Mutations in an antibody Fv against a 4Fe-4S ferredoxin-type protein

The binder covers a surface formed by two helices, one rich in lysine and the other bearing a glutamate, together with their neighbouring loops and a short strand. The target is a 4Fe-4S ferredoxin-type domain-containing protein from the TACK group, possibly one domain of it. All structures and effects are computed, not measured, and each outcome comes from comparing predicted interfaces.

Target sequence: MIAYYGYADGSGEYYVAIDFDKCDGCGKCIKKCPQSALELITQFIDLEDKVVVSVSKENRKKIKYICSSCKPDISQPSCAEACDKEAISIIWKPS

Starting Fv: VH: QVQLKESGPGLVAPSQSLSITCTVSGFSHTSFNVSWIRQPPGKGLEWLGVITGAGLTFYNSAFLSRLSISKDNSKSQVFLKMNSLQTDDTAIYYCVRGMYSPSQVWGAGTTVTVSS VL: DVLMTQTPLSLPVSLGDQASISCRSSQSLQARSGSSDLEWYLQKPGQSPQLLIYKASNRASGVPDRFSGSGSGTDFTLKINRVEAEDLGLYYCFQDYAYYDTFGGGTKLEIK

The two are predicted to dock like this:
Amino acid sequence: MIAYYGYADGSGEYYVAIDFDKCDGCGKCIKKCPQSALELITQFIDLEDKVVVSVSKENRKKIKYICSSCKPDISQPSCAEACDKEAISIIWKPS
Amino acid sequence: QVQLKESGPGLVAPSQSLSITCTVSGFSHTSFNVSWIRQPPGKGLEWLGVITGAGLTFYNSAFLSRLSISKDNSKSQVFLKMNSLQTDDTAIYYCVRGMYSPSQVWGAGTTVTVSS
Amino acid sequence: DVLMTQTPLSLPVSLGDQASISCRSSQSLQARSGSSDLEWYLQKPGQSPQLLIYKASNRASGVPDRFSGSGSGTDFTLKINRVEAEDLGLYYCFQDYAYYDTFGGGTKLEIK
């Protein structure tokens, strides 16, 4: 189960992708995000509650502005770099 | 401009609790991490912990039993509380915004002396 | 916990000398991207620490190019090409790779 948080506009498509099956809820990506845009949530997955990372409710509609400097073709995003489980990644498809 | 100011008790007796307030001014509506660092007299820097914008905390394992970090977003304040003070807890205490970013901002620090 | 060992403890220099400070970690600080989560800080007398180098080798804004960082994994070096009086103070390495962060023990750069 993968959650996508992001936007699509004239510049391209940008998504923070979080694989809830791979996430172990450790929070390193939350610590390392320079905009502090992430949080822990409880998600119902495979018949049980699991603590996983998410884009904060406050920031979900602001990704265009909050993550503007975190495009992978420019630099390695801190959240993806911090995750040992490969659960969080950035997708950038420029127009 | 973002500025940080630590406000603490100055002098505290052994076995008592320490409370320090970090007030963040010039803060945008963007959430930030706030870290706590201390420096005992004539000694090195010691990382104590961090609180994220969402309120998740990470603590130095040596302090885990007696340290807590909390915040009040309505007042733009972050709090350090440390229980069971000893004389070797005498230090300058700093708060730092955005320590995991090159654009980090340090407070000037507040001196806490633990003495009878 | 990641142990950070700095050497030397004290580094006496003459102005204009090259200075070299070593930092070793008890485990690799290399992230999956290949970069190392190692920072260098300078604390001038009576001031708060200031960031010099991040991710082992990148100079922070406003830091003169006489400062350079190198190394990866467990072994890191800060070099100062021509020491100036404003460079004197305490130098710290810092890791933010692990769940808990740690500083090195510090190196005092001082005049002979």

Binder residues carry H: or L: for the heavy or light chain and are numbered sequentially along each. Target residues have no prefix. At the start, the heavy chain lies over Ile30, Lys31 and Ser36, CDR-L3 meets Lys28, Lys31 and Lys32, and CDR-L1 surrounds Glu81. Each round is compared with the baseline, the best design so far.

In round 1, H:T52I + H:F58E is predicted to bind much more weakly. H:Ile52 adds a contact with Lys31, but H:Glu58 gives up the phenylalanine's packing on Gly27 and Lys31. H:Asn33 and H:Gly53 also lose their hydrogen bonds to Ser36, suggesting a wider disturbance.

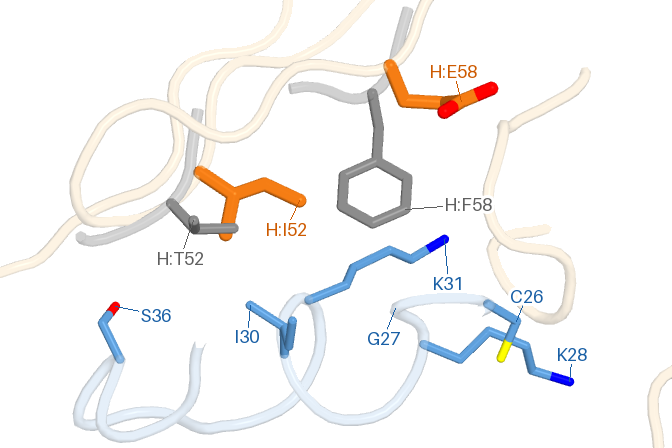
H:T52I + H:F58E near Gly27, Ile30 and Lys31, with old side chains gray, new ones orange and target residues blue. These views use one predicted model apiece and draw its polar contacts as dashes; the discussion ignores those that don't recur across predictions.

Round 2 tests H:S101R + L:S33H + L:A98S + L:Y99D, and predicted binding weakens. H:Arg101 gains a hydrogen bond to the Pro34 backbone. Against that, L:His33 lacks the serine's bond to Glu81, L:Asp99 drops the ring contacts with Cys26 and Lys28, and H:Gly53 loses its bond to Ser36.

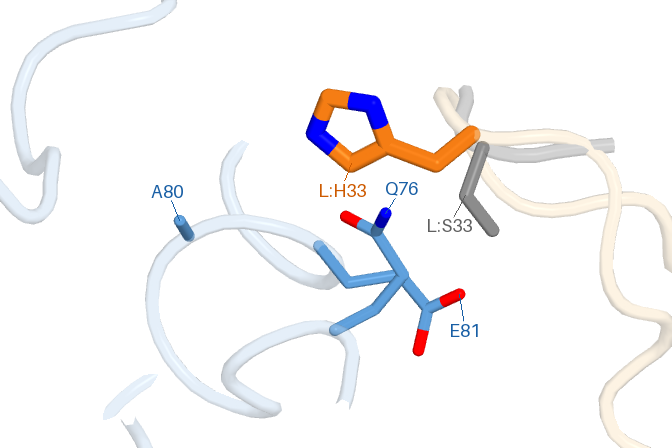
L:S33H beside Gln76 and Glu81.

With H:F32Y + L:S35N in round 3, the Fv is predicted to bind more tightly, and this becomes the baseline. H:Tyr32 only grazes Gln35 and Ser36, while L:Asn35 hydrogen-bonds to Glu81 as the serine did. These small differences do not explain the gain.

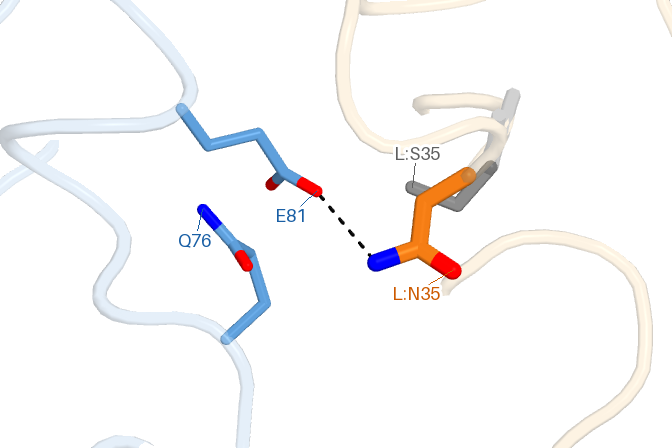
L:S35N beside Gln76 and Glu81.

Round 4, L:Y97F + L:Y99D, leaves predicted binding about the same and is not kept. L:Asp99 loses the tyrosine's hydrogen bond to the Cys26 backbone. Both positions keep their own backbone bonds, to Lys28 and Lys31 respectively, which may explain the tolerance.

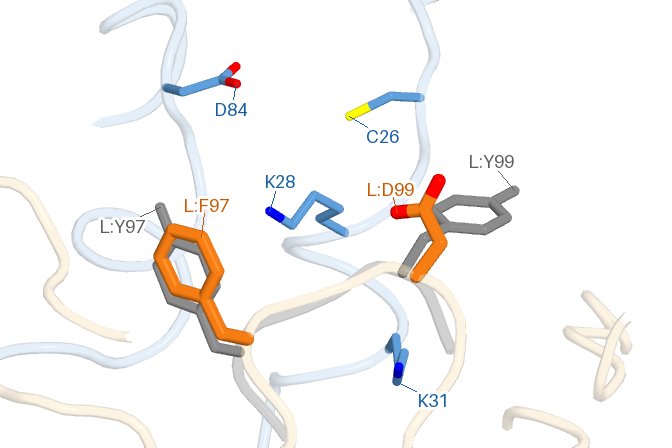
L:Y97F + L:Y99D near Cys26, Lys28 and Lys31.

H:Y100W + H:S101V, in round 5, is predicted to bind more weakly. In CDR-H3, H:Tyr100 lay against Lys31 and Lys32, and H:Ser101 against Pro34. Neither replacement holds a stable contact, so the extra bulk appears to fit poorly.

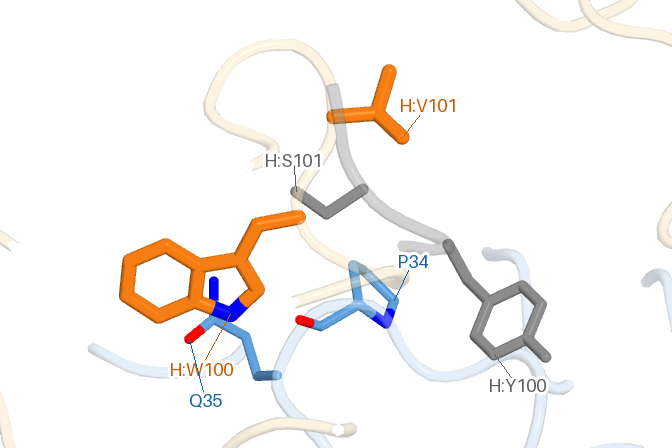
H:Y100W + H:S101V near Pro34 and Gln35, with the old binder laid onto the new pose.

Round 6 introduces H:N33K + L:Y97H, with much weaker predicted binding. The amide of H:Asn33 bridged the Lys31 backbone and Ser36. Lysine trades both hydrogen bonds for one to the Cys33 backbone and brings positive charge against Lys31. L:His97 keeps its backbone bond, making the heavy-chain mutation the likelier cause.

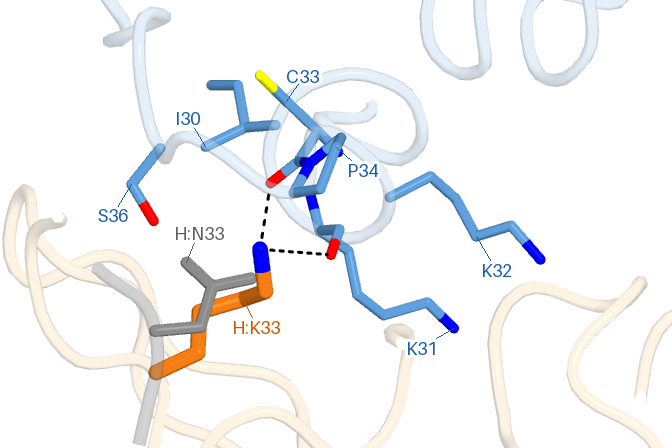
H:N33K among Lys31, Cys33 and Ser36.

For H:T52V + H:L56I + H:S101T + L:N35S in round 7, the prediction is much weaker binding. All four positions keep their contacts, and nearby L:Arg32 exchanges a bond to the Ala80 backbone for a salt bridge with Glu86. The contacts do not account for so large a loss.

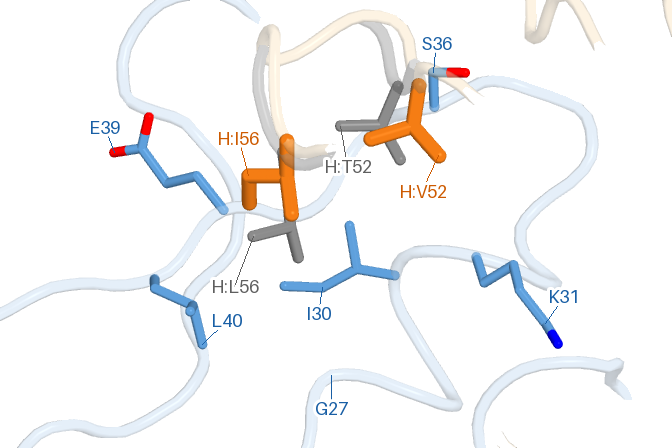
H:T52V + H:L56I near Ile30 and Leu40.

Round 8 pairs H:T52V + H:A54G and is predicted to bind more weakly. H:Val52 still rests on Ile30 but lacks threonine's hydroxyl. Glycine removes the methyl group that touched Glu39 and may loosen CDR-H2.

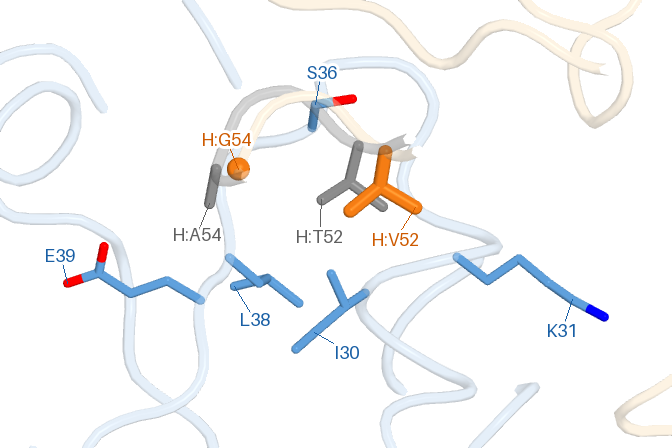
H:T52V + H:A54G near Ile30 and Glu39.

In round 9, L:A31H + L:S36N + L:D96H + L:Y100S is predicted to bind more tightly and becomes the baseline. L:His31 adds a hydrogen bond to the Glu81 backbone. L:His96 replaces a salt bridge to Lys32 with a hydrogen bond and packing, while the other two positions make little or no contact. The histidines plausibly outweigh the lost links from L:Lys55 to Glu81 and L:Arg32 to Ala80, though neither is tested alone.

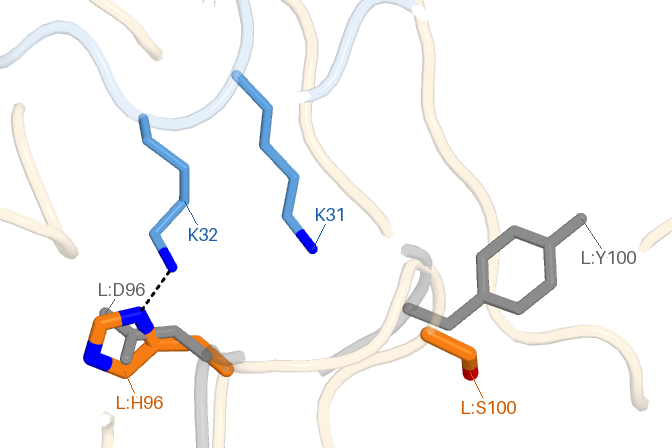
L:D96H + L:Y100S near Lys31 and Lys32.

Predicted binding under H:F58Y + L:D37S, round 10, is weaker. H:Tyr58 gains hydrogen bonds to the Cys26 and Gly27 backbone. L:Ser37 removes a like charge near Glu81 but reduces the Lys32 salt bridge to a hydrogen bond. That ion pair may matter more, now that L:Asp96 is gone.

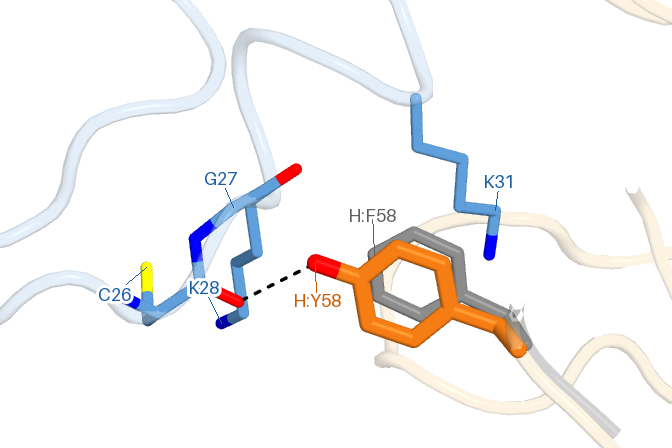
H:F58Y beside Cys26, Gly27 and Lys31.

Round 11 combines H:T52W + H:G53F + L:R32S + L:S33Q and is predicted to bind much more weakly. No reliable pose emerges, so the new contacts are unknown. Two large rings may crowd the approach to Ile30 and Ser36, and serine probably cannot match the reach of L:Arg32 to Cys83 and Glu86.

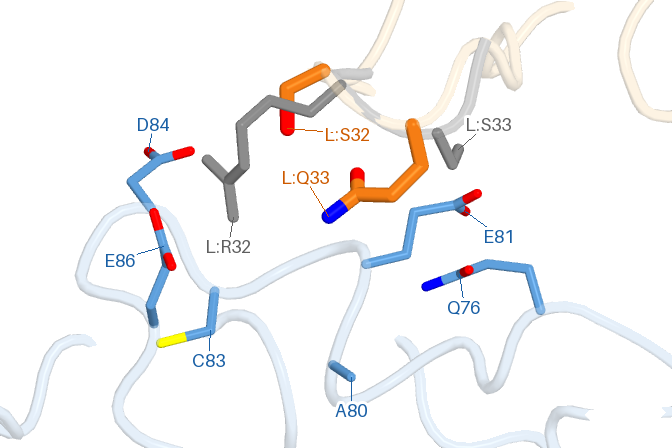
L:R32S + L:S33Q near Glu81, Cys83 and Glu86, with the variant laid onto the earlier design's pose.

H:H29L + L:Y99H follows in round 12, giving tighter predicted binding and a new baseline. H:Leu29 gives up a marginal contact with Lys62. L:His99 keeps the tyrosine's contacts with Lys28 and Lys31 and adds a hydrogen bond to the Cys26 backbone. That bond may help, although losing a similar one in round 4 made little difference.

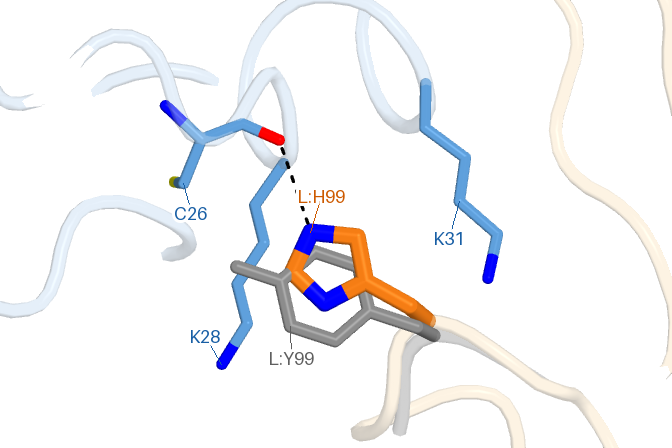
L:Y99H beside Cys26, Lys28 and Lys31.

In round 13, H:S31A + H:T52I + L:S33G + L:D37Y is predicted to bind much more weakly. L:Tyr37 touches Lys32 and hydrogen-bonds to Glu81, but the salt bridge disappears, and L:Gly33 loses its hold on Gln76 and Glu81. The two heavy-chain positions keep their contacts, though H:Ala54 leaves Glu39.

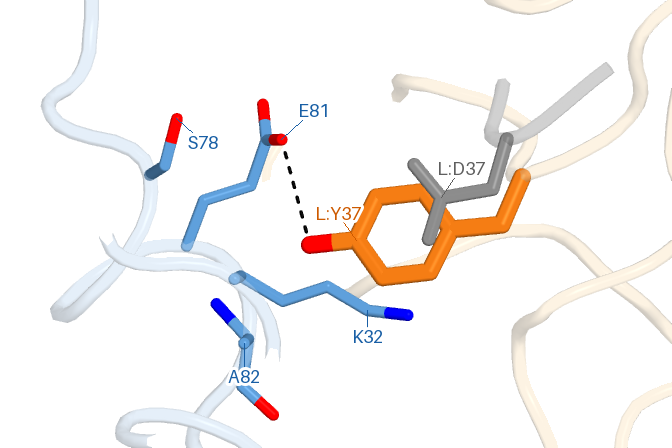
L:D37Y near Lys32 and Glu81.

Round 14, H:Y100R + L:R32H, weakens predicted binding sharply. H:Arg100 still lies against Lys31 and Lys32, but its positive charge probably repels them. The shorter L:His32 reaches neither the Cys83 backbone nor Glu86.

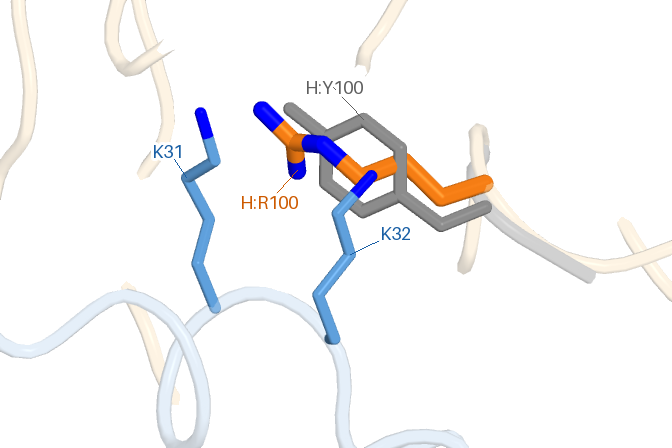
H:Y100R beside Lys31 and Lys32.

With H:A54S + L:H96F in round 15, predicted binding is essentially unchanged and the baseline stays. H:Ser54 adds a hydrogen bond to the Leu38 backbone, and L:Arg32 regains its Glu86 salt bridge. L:Phe96 touches Lys32 without either of the histidine's hydrogen bonds, so gains and losses may cancel.

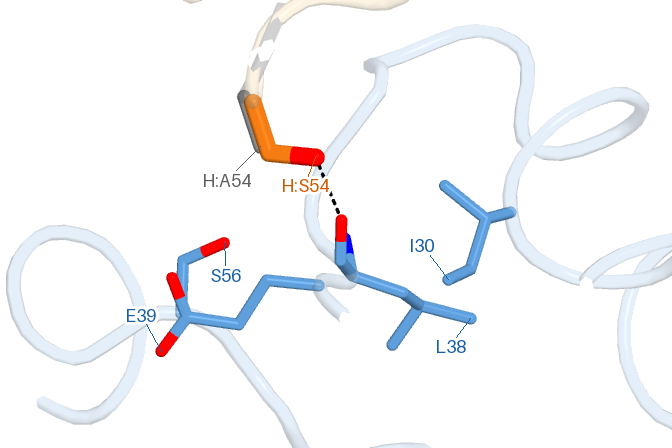
H:A54S beside Leu38 and Glu39.

Round 16 tests H:Y32R + H:G53V, which is predicted to bind much more weakly. H:Arg32 stays as peripheral as the tyrosine. H:Val53 presses on Ser36 in place of glycine's backbone hydrogen bond, and H:Ala54 loses Glu39, suggesting little room for a side chain here.

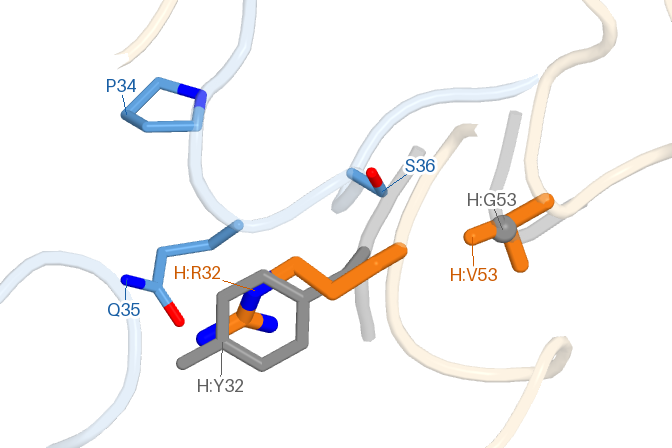
H:Y32R + H:G53V near Pro34, Gln35 and Ser36.

The best design is that of round 12, carrying H:H29L + H:F32Y + L:A31H + L:S35N + L:S36N + L:D96H + L:Y99H + L:Y100S. It has a confidently modelled interface and is predicted to bind much more tightly than the starting Fv.

Final Fv: VH: QVQLKESGPGLVAPSQSLSITCTVSGFSLTSYNVSWIRQPPGKGLEWLGVITGAGLTFYNSAFLSRLSISKDNSKSQVFLKMNSLQTDDTAIYYCVRGMYSPSQVWGAGTTVTVSS VL: DVLMTQTPLSLPVSLGDQASISCRSSQSLQHRSGNNDLEWYLQKPGQSPQLLIYKASNRASGVPDRFSGSGSGTDFTLKINRVEAEDLGLYYCFQHYAHSDTFGGGTKLEIK

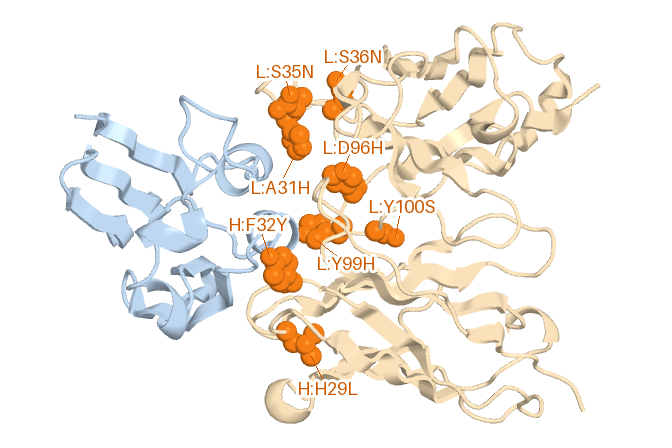
The final complex, with the target pale blue, the binder pale orange and side chains that differ from the start as orange spheres.

Because mutations come in groups, preferences at single positions remain inferences. Around Lys31 and Lys32, the predictions favor aromatic packing from H:Phe58, H:Tyr100 and L:His96, with charge partners at L:Asp37 and L:Asp101. They favor an amide at H:Asn33 to bridge Lys31 and Ser36, and an imidazole at L:His99 near Cys26 and Lys28. On the acidic side, they favor hydrogen-bond donors at L:His31, L:Ser33 and L:Asn35 around Glu81, and the long reach of L:Arg32 toward Cys83 and Glu86.

Near Ile30 and Ser36, the predictions favor keeping H:Thr52, H:Gly53 and H:Ser101, since every variant altering one of them fares worse. They also argue against positive charge beside the lysines, and against giving up the L:Asp37 salt bridge for extra hydrogen bonds.